Our target was a HAD family hydrolase from Actinomycetes, possibly a single domain of it: MRRVAMYEAATLEEVWALIDRLAARSLVVDVEPLVALWDTDTATLDAGLDKTMARLESIPGRQSVLFATNSVRRPTALPGLAGARVGYRSSAVKPLRSKGYRELPRPGLVVGDQLATDGALAWRLGFGFVHYAPPRERVPAGPRLLMAFGELLRPLLFRPS

Our starting point was a two-helix minibinder of 63 residues: MKPKTEEELEEMEEELARIFERLERLAALIVEAKKKGEKEKAEKYAKQFIYYAKKFIDVLLEL

Predicted structure:
Amino acid sequence: MRRVAMYEAATLEEVWALIDRLAARSLVVDVEPLVALWDTDTATLDAGLDKTMARLESIPGRQSVLFATNSVRRPTALPGLAGARVGYRSSAVKPLRSKGYRELPRPGLVVGDQLATDGALAWRLGFGFVHYAPPRERVPAGPRLLMAFGELLRPLLFRPS
Amino acid sequence: MKPKTEEELEEMEEELARIFERLERLAALIVEAKKKGEKEKAEKYAKQFIYYAKKFIDVLLEL
């Protein structure tokens, strides 16, 4: 089984810089916490998507951007991105279900905070994984426990350094 | 070393998804039990969490 590249990002700016430098054509972006924090309202989600898309406009090269969340929440509207297809999946129980992502153009990146879901999806697709870890005080206790579990998978799924 | 069919891989991915949903629910139950000071409940849920975490790894290693 082939391990994939993993990149650490402590800030969203580092995430955007990695996407640009790696010239990713496809992105799968976990909504929490990259777009909006857990248990925030629809207005916050909408604003987060607008901000994310504005930033992606400034680093062109995406052909597909897919937002995915395990929560039921959905934005009021999904903003467009020039030259790219943009999608949003709520109630995903994903990103482990790789079937819907297999036709995304390469090179691709999965961006998220959960090795066990986002990281596992990257591994299944042969995508790079950008691991974004927000400050612990911003992460609820439940997701923190799941992140700790995900760290046990790190040596199984990802190349060292 | 036998390659798995696409159908077998999809079934395994579905099983991983179901196990992870269980882990999510157990994580929430552990946090709630700890907040309420219910030590026996928290310990019971933690043991279940470990059990399903091991199952998750077992299935993952077969992919």

The site had a hydrophobic stretch, formed by the target's helical residues A116, W123, L145, L146, F149, L153, L156 and L157. Beside it lay a more polar rim that included R97, S98, R102 and R124. Every structure and binding outcome here was computed by a model, and none was measured in an experiment.

Each trial placed several mutations in the best binder so far, the incumbent, and compared the two. Mutations always refer to the binder.

## Trial 1: positions 7, 53 and 57

Bearing E7K+A53G+I57R, the binder was predicted to bind the target less strongly. Position 7 made no lasting contact either way. On the second helix, A53 had rested against the target's F149, which glycine hardly reached. I57 had covered the target's F149 and L153, whereas arginine lay along L153 and L156. A charge among those leucines may have been costly. We kept the starting design.

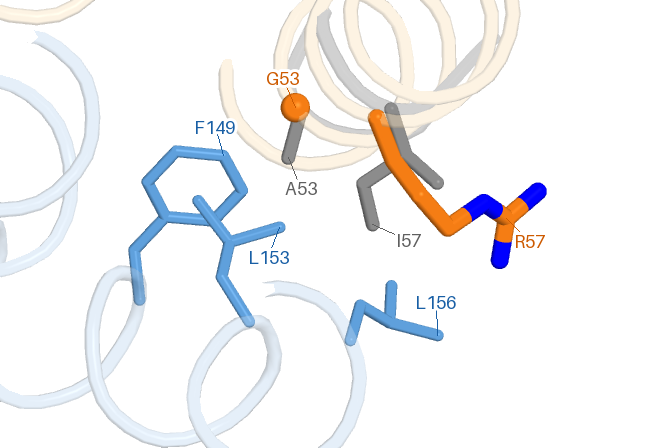
I57R and A53G beside the target's F149, L153 and L156, with old side chains in gray, new ones in orange and target residues in blue. The close-ups each come from a single predicted structure, whose polar contacts are dashed; the text follows the consensus of the predictions, so the two can differ.

## Trial 2: positions 10, 14, 20 and 27

Predicted affinity after E10Y+E14V+F20A+A27L fell sharply, and the model could not place the binder reliably. All four positions lay on the first helix. The glutamates had formed salt bridges with the target's K99 and R97, F20 had sat against its A116, T117 and L146, and A27 against its G142, L145 and L146. Lost charges, a missing ring and crowding at 27 could each have contributed.

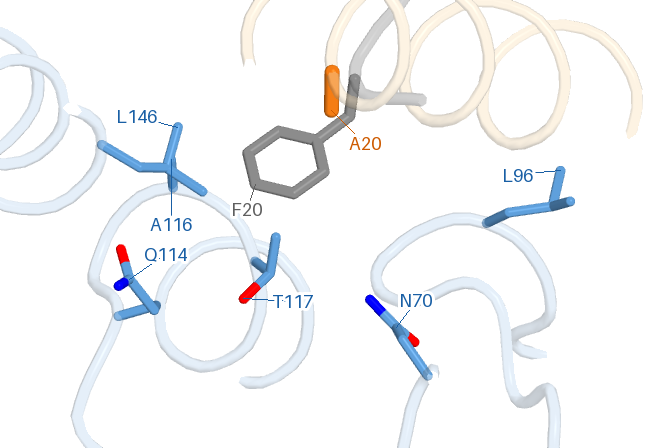
F20A among the target's Q114, A116, T117 and L146.

## Trial 3: positions 17, 20 and 35

Versus the incumbent, A17G+F20W+K35N was predicted to be the stronger binder. Tryptophan kept the phenylalanine's contacts with the target's A116, T117 and L146, and extended to Q114 and F149. Position 17 only grazed the target before and after, and 35 had no lasting contact. The larger ring was the likeliest source of the gain, though it was not tested alone. This variant became the incumbent.

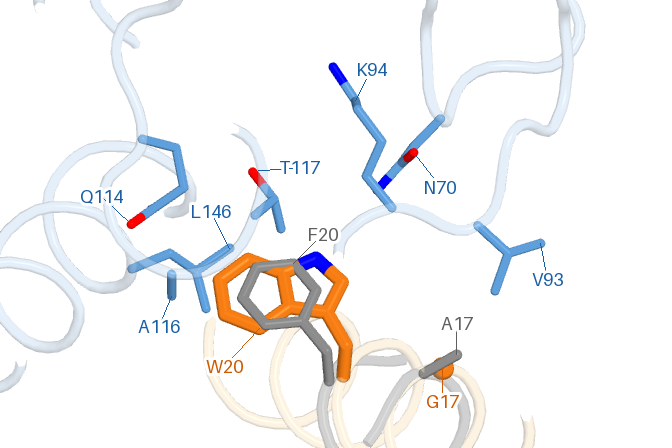
F20W and A17G near the target's V93, Q114, A116, T117 and L146.

## Trial 4: positions 53, 61 and 63

The A53I+L61F+L63E variant was modelled as a worse binder than the incumbent. I53 still met the target's F149, and F61 reached beyond the target's L156 to its M1, W123 and L157. But glutamate at the binder's tip gave up the leucine's hold on the target's W123 and R124. Elsewhere, the binder's E14 lost its salt bridge and its L60 left the target's L153. These losses may have outweighed the new contacts.

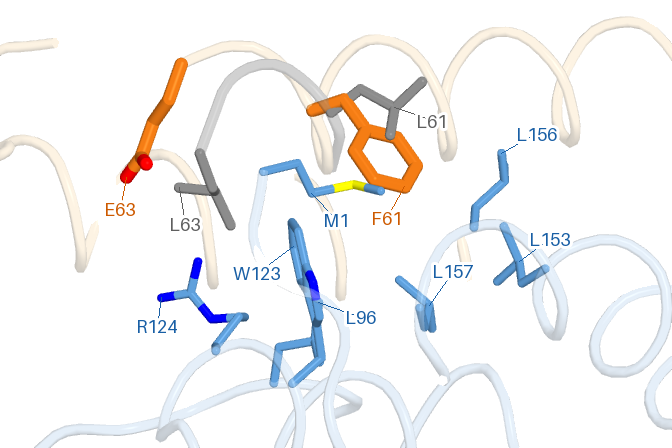
L61F and L63E near the target's M1, W123, R124, L156 and L157.

## Trial 5: positions 16, 27 and 57

L16I+A27V+I57F, placed in the incumbent, shifted predicted binding very unfavorably and left the binding mode uncertain. L16 had touched the target's L96, A27 had nestled against its G142, L145 and L146, and I57 against its F149 and L153. Every replacement was hydrophobic, so shape was the likelier problem: isoleucine and valine branch close to the backbone, and phenylalanine needs more room.

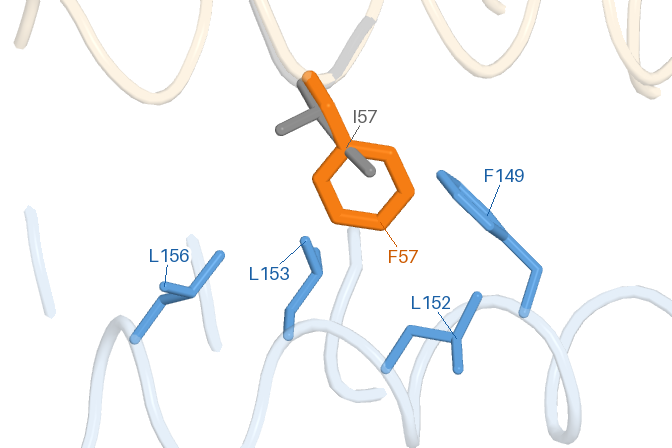
I57F laid onto the earlier design's pose, beside the target's F149, L152, L153 and L156.

## Trial 6: positions 17, 20 and 57

With G17A+W20F+I57M adopted, the target was predicted to be held far more weakly. A17 now touched the target's L96, and M57 kept the isoleucine's partners. Phenylalanine at 20, however, retained only the target's T117 and L146, losing Q114, A116 and F149. That supported a role for the tryptophan, although the more flexible methionine may have shared the blame. The incumbent stood.

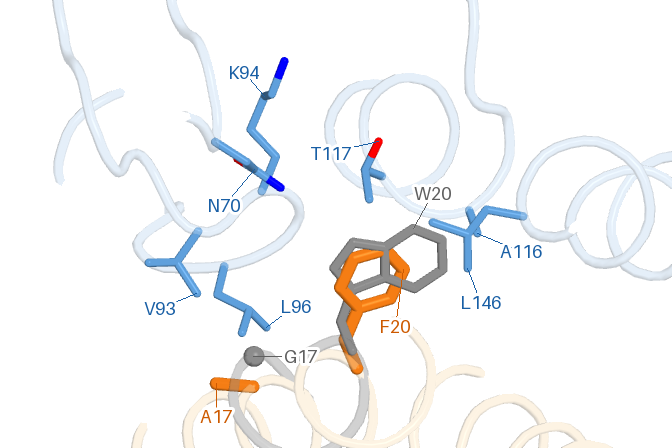
W20F and G17A near the target's L96, A116, T117 and L146.

## Trial 7: positions 14, 22 and 26

Bearing E14D+R22E+L26N, the binder was predicted to bind more strongly. The shorter aspartate kept the salt bridge to the target's R97 while giving up the glutamate's packing against it. Positions 22 and 26 had no lasting contact in either form. Elsewhere, the binder's F56 regained the target's L153 and its A27 slipped off the target's G142. The contacts did not clearly explain the gain. We carried all three mutations forward.

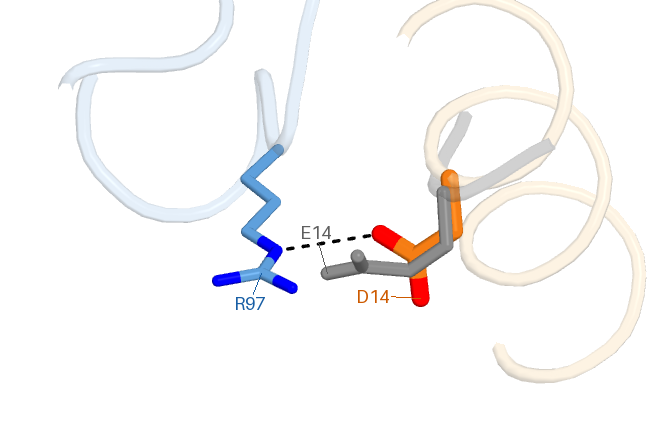
E14D beside the target's R97.

## Trial 8: positions 13, 24 and 53

Computed affinity after E13I+E24K+A53V was greatly reduced, with no trustworthy placement of the binder. E13 had hydrogen bonded to the target's S98, including its backbone, and formed a salt bridge with the target's R124. An isoleucine side chain can do neither, which made it a natural suspect. Yet the charge also reversed at 24, against the target's L146, and 53 grew bulkier beside its F149.

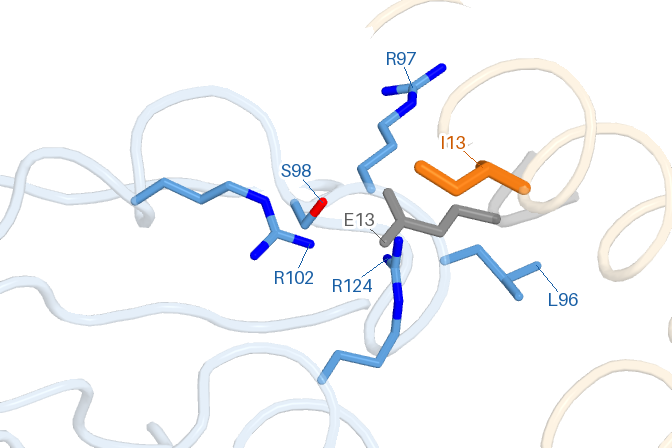
E13I among the target's L96, R97, S98, R102 and R124.

## Trial 9: positions 1, 10, 53 and 63

Versus the incumbent, M1S+E10A+A53G+L63F was computed to be the stronger binder. At the binder's tip, phenylalanine kept the target's W123 and R124 and added the target's M1. An aromatic ring suits both tryptophan and arginine as neighbors, so it plausibly helped. The binder's first residue stayed clear of the interface, A10 gave up a salt bridge to the target's K99, and G53 only brushed its F149.

This became the incumbent. Notice that A53G had also been part of trial 1, so a mutation can be tolerated even after appearing in a losing combination.

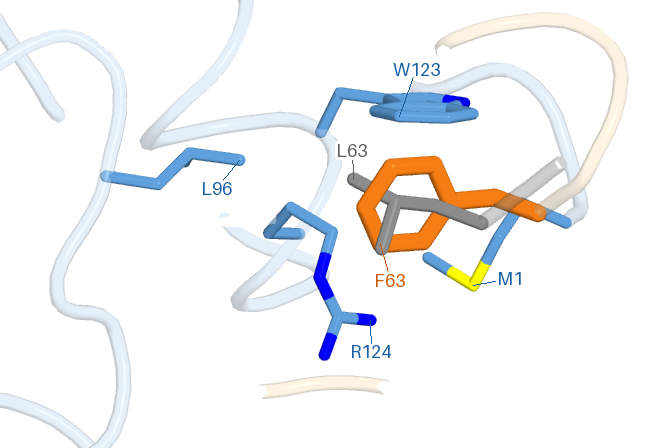
L63F near the target's M1, L96, W123 and R124.

## Trial 10: positions 24, 56 and 63

The model rated E24Q+F56H+F63L a worse binder than the incumbent. Q24 still touched the target's L146. On the second helix, histidine gained a hydrogen bond to the backbone of the target's A116, but lost the phenylalanine's contacts with P95 and L153. Leucine at 63 let go of the target's M1. The new bond apparently did not repay the lost hydrophobic contact.

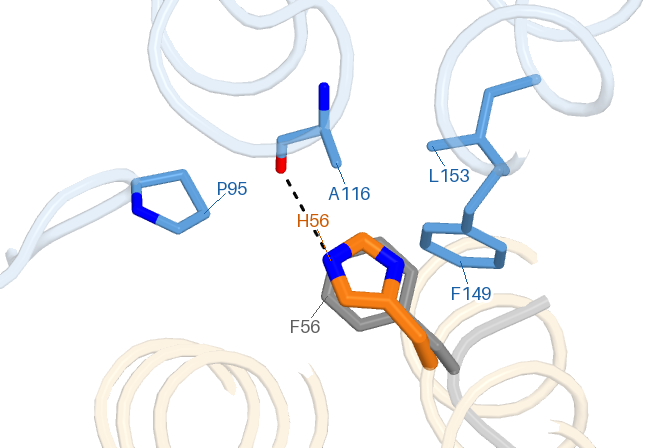
F56H among the target's P95, A116, F149 and L153.

## Trial 11: positions 6, 23 and 24

E6D+L23A+E24Q shifted predicted binding steeply downward, and the model found no dependable arrangement. E6 had formed a salt bridge with the target's R102, L23 had leaned on its F149, and E24 on its L146. Glutamine had preserved that last contact in trial 10, so suspicion fell more on the shortened side chains, especially the missing leucine.

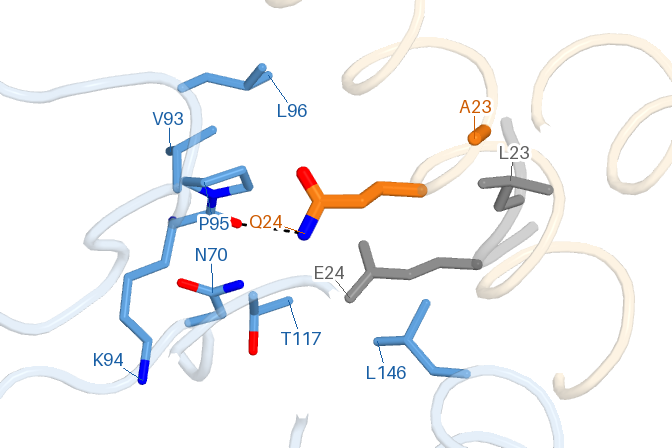
E24Q and L23A near the target's N70, P95, T117 and L146.

## Trial 12: positions 16, 20 and 23

With L16F+W20Y+L23F adopted, the modelled hold on the target was far weaker, and the binder's position was uncertain. W20 had spanned the target's P95, Q114, A116, T117, L146 and F149. L16 had skimmed the target's P95 and L96, and L23 had met its F149. A smaller, hydroxyl-bearing ring at 20 may have fitted poorly, or the new rings on either side may have crowded it.

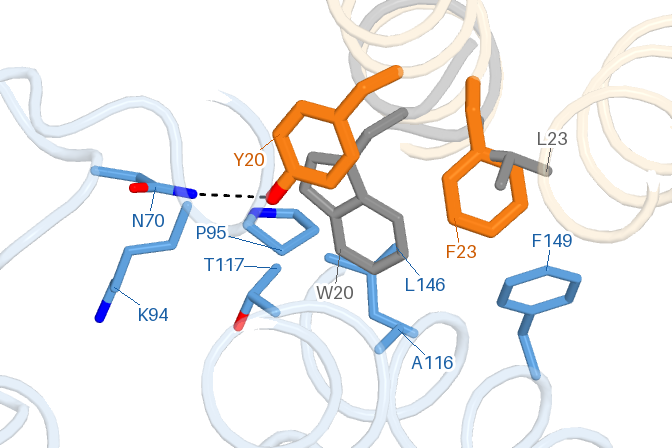
W20Y and L23F near the target's P95, A116, T117, L146 and F149.

## Trial 13: positions 30, 61 and 63

Bearing I30F+L61F+F63Y, the binder was predicted to bind less strongly. F30 pressed more fully against the target's L145, and F61 engaged its W123, L156 and L157. Tyrosine at 63, though, kept only the target's R124, and the binder's L60 lost the target's L153 and L157. As in trial 4, the ring at 61 may have gained its contacts at its neighbor's expense.

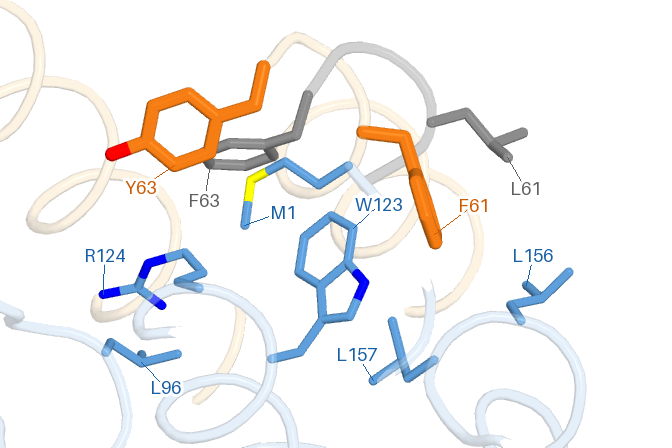
F63Y and L61F near the target's M1, W123, R124, L156 and L157.

## Trial 14: positions 49, 60 and 63

Predicted affinity after F49L+L60W+F63A dropped heavily, and no reliable complex emerged. F49 had covered the target's L145, L146 and F149, L60 had fitted among its W123, L153 and L157, and F63 had capped the end of the site. Removing two rings probably cost hydrophobic contact, while tryptophan may have been too large for the leucine's place.

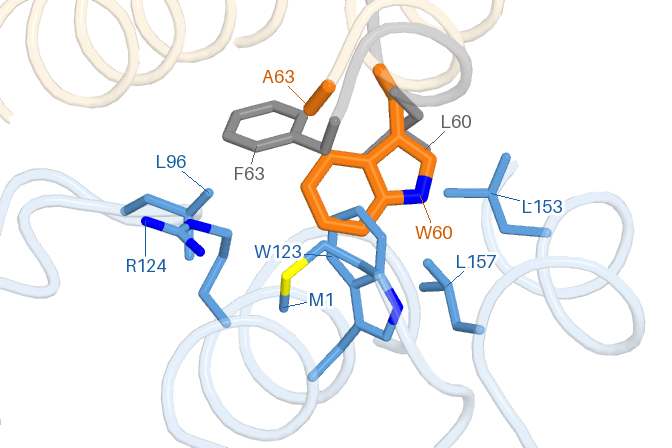
L60W and F63A laid onto the earlier design's pose, near the target's M1, W123, R124, L153 and L157.

## Trial 15: positions 13, 24 and 57

Versus the incumbent, E13R+E24T+I57L was predicted to be much the weaker binder, again without a settled placement. Arginine put a positive charge where E13 had paired with the target's R124, so repulsion was a reasonable explanation. We could not separate that from the shorter threonine beside the target's L146, or the altered branching at 57 beside its F149 and L153.

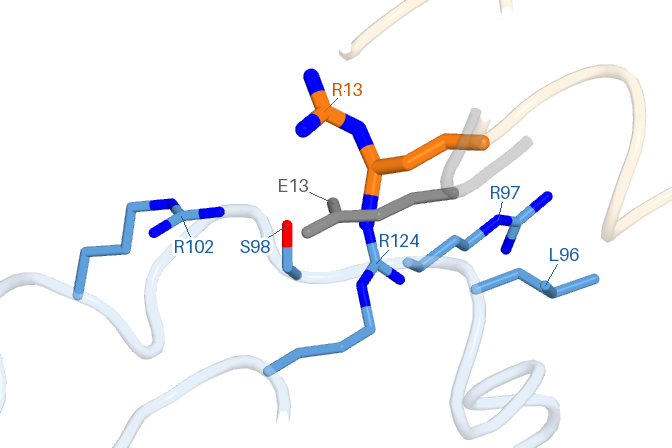
E13R among the target's L96, R97, S98, R102 and R124.

## Trial 16: positions 13, 24 and 63

The E13D+E24A+F63Y variant was modelled as a far worse binder than the incumbent. Aspartate kept the salt bridge to the target's R124 and a hydrogen bond to its S98, but lost the bond to that serine's backbone. A24 scarcely reached the target's L146, Y63 lost its M1, and the binder's W20 lost the target's Q114. Side-chain length at 13 may therefore have mattered as well as charge. We kept the incumbent.

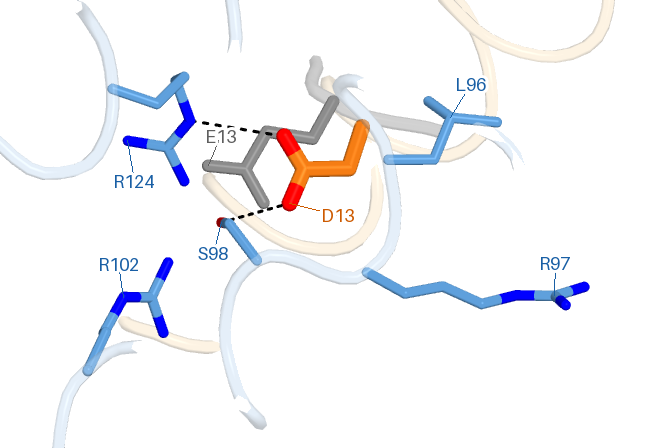
E13D among the target's L96, R97, S98, R102 and R124.

## What this target asked of a binder

The best design overall came from trial 9 and carried the mutations of trials 3, 7 and 9. It had a confidently modelled interface and was predicted to bind far better than the starting design.

Its sequence was: SKPKTEEELAEMEDELGRIWEELERNAALIVEAKNKGEKEKAEKYAKQFIYYGKKFIDVLLEF

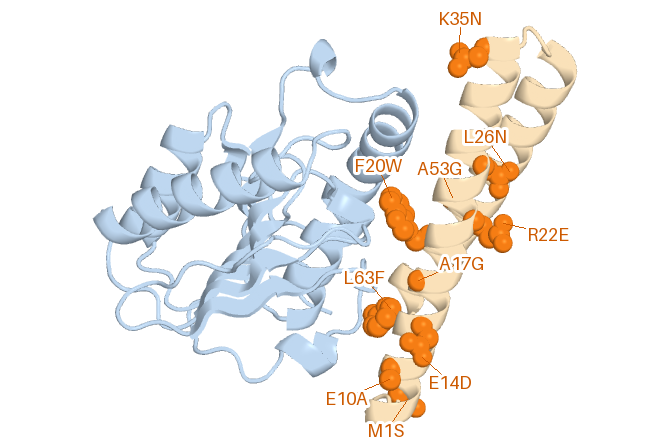
The whole final complex, with the target in pale blue, the binder in pale orange and side chains that differ from the start as orange spheres.

Because mutations always came in groups, these preferences remained inferences. On the binder's first helix, the predictions favored tryptophan at 20, bridging the target's A116 region and its L146 and F149, with L23, E24 and a small A27 continuing along the site. Facing the target's basic rim, they favored acids: E6 for R102, D14 for R97, and a full-length glutamate at 13 for S98 and R124.

On the binder's second helix, they favored F49, F56, I57 and L60 over the target's hydrophobic stretch, with room for glycine at 53. At the tip, they favored F63 against the target's M1, W123 and R124.

The predictions disfavored combinations that shrank the ring at 20, replaced E13 or E24, put polar side chains at 56, 57 or 63, or added bulk at 27, 53, 60 or 61. Even hydrophobic substitutes for I57 appeared only in losing variants. What they favored was a close hydrophobic fit, with well-placed negative charges along its edge.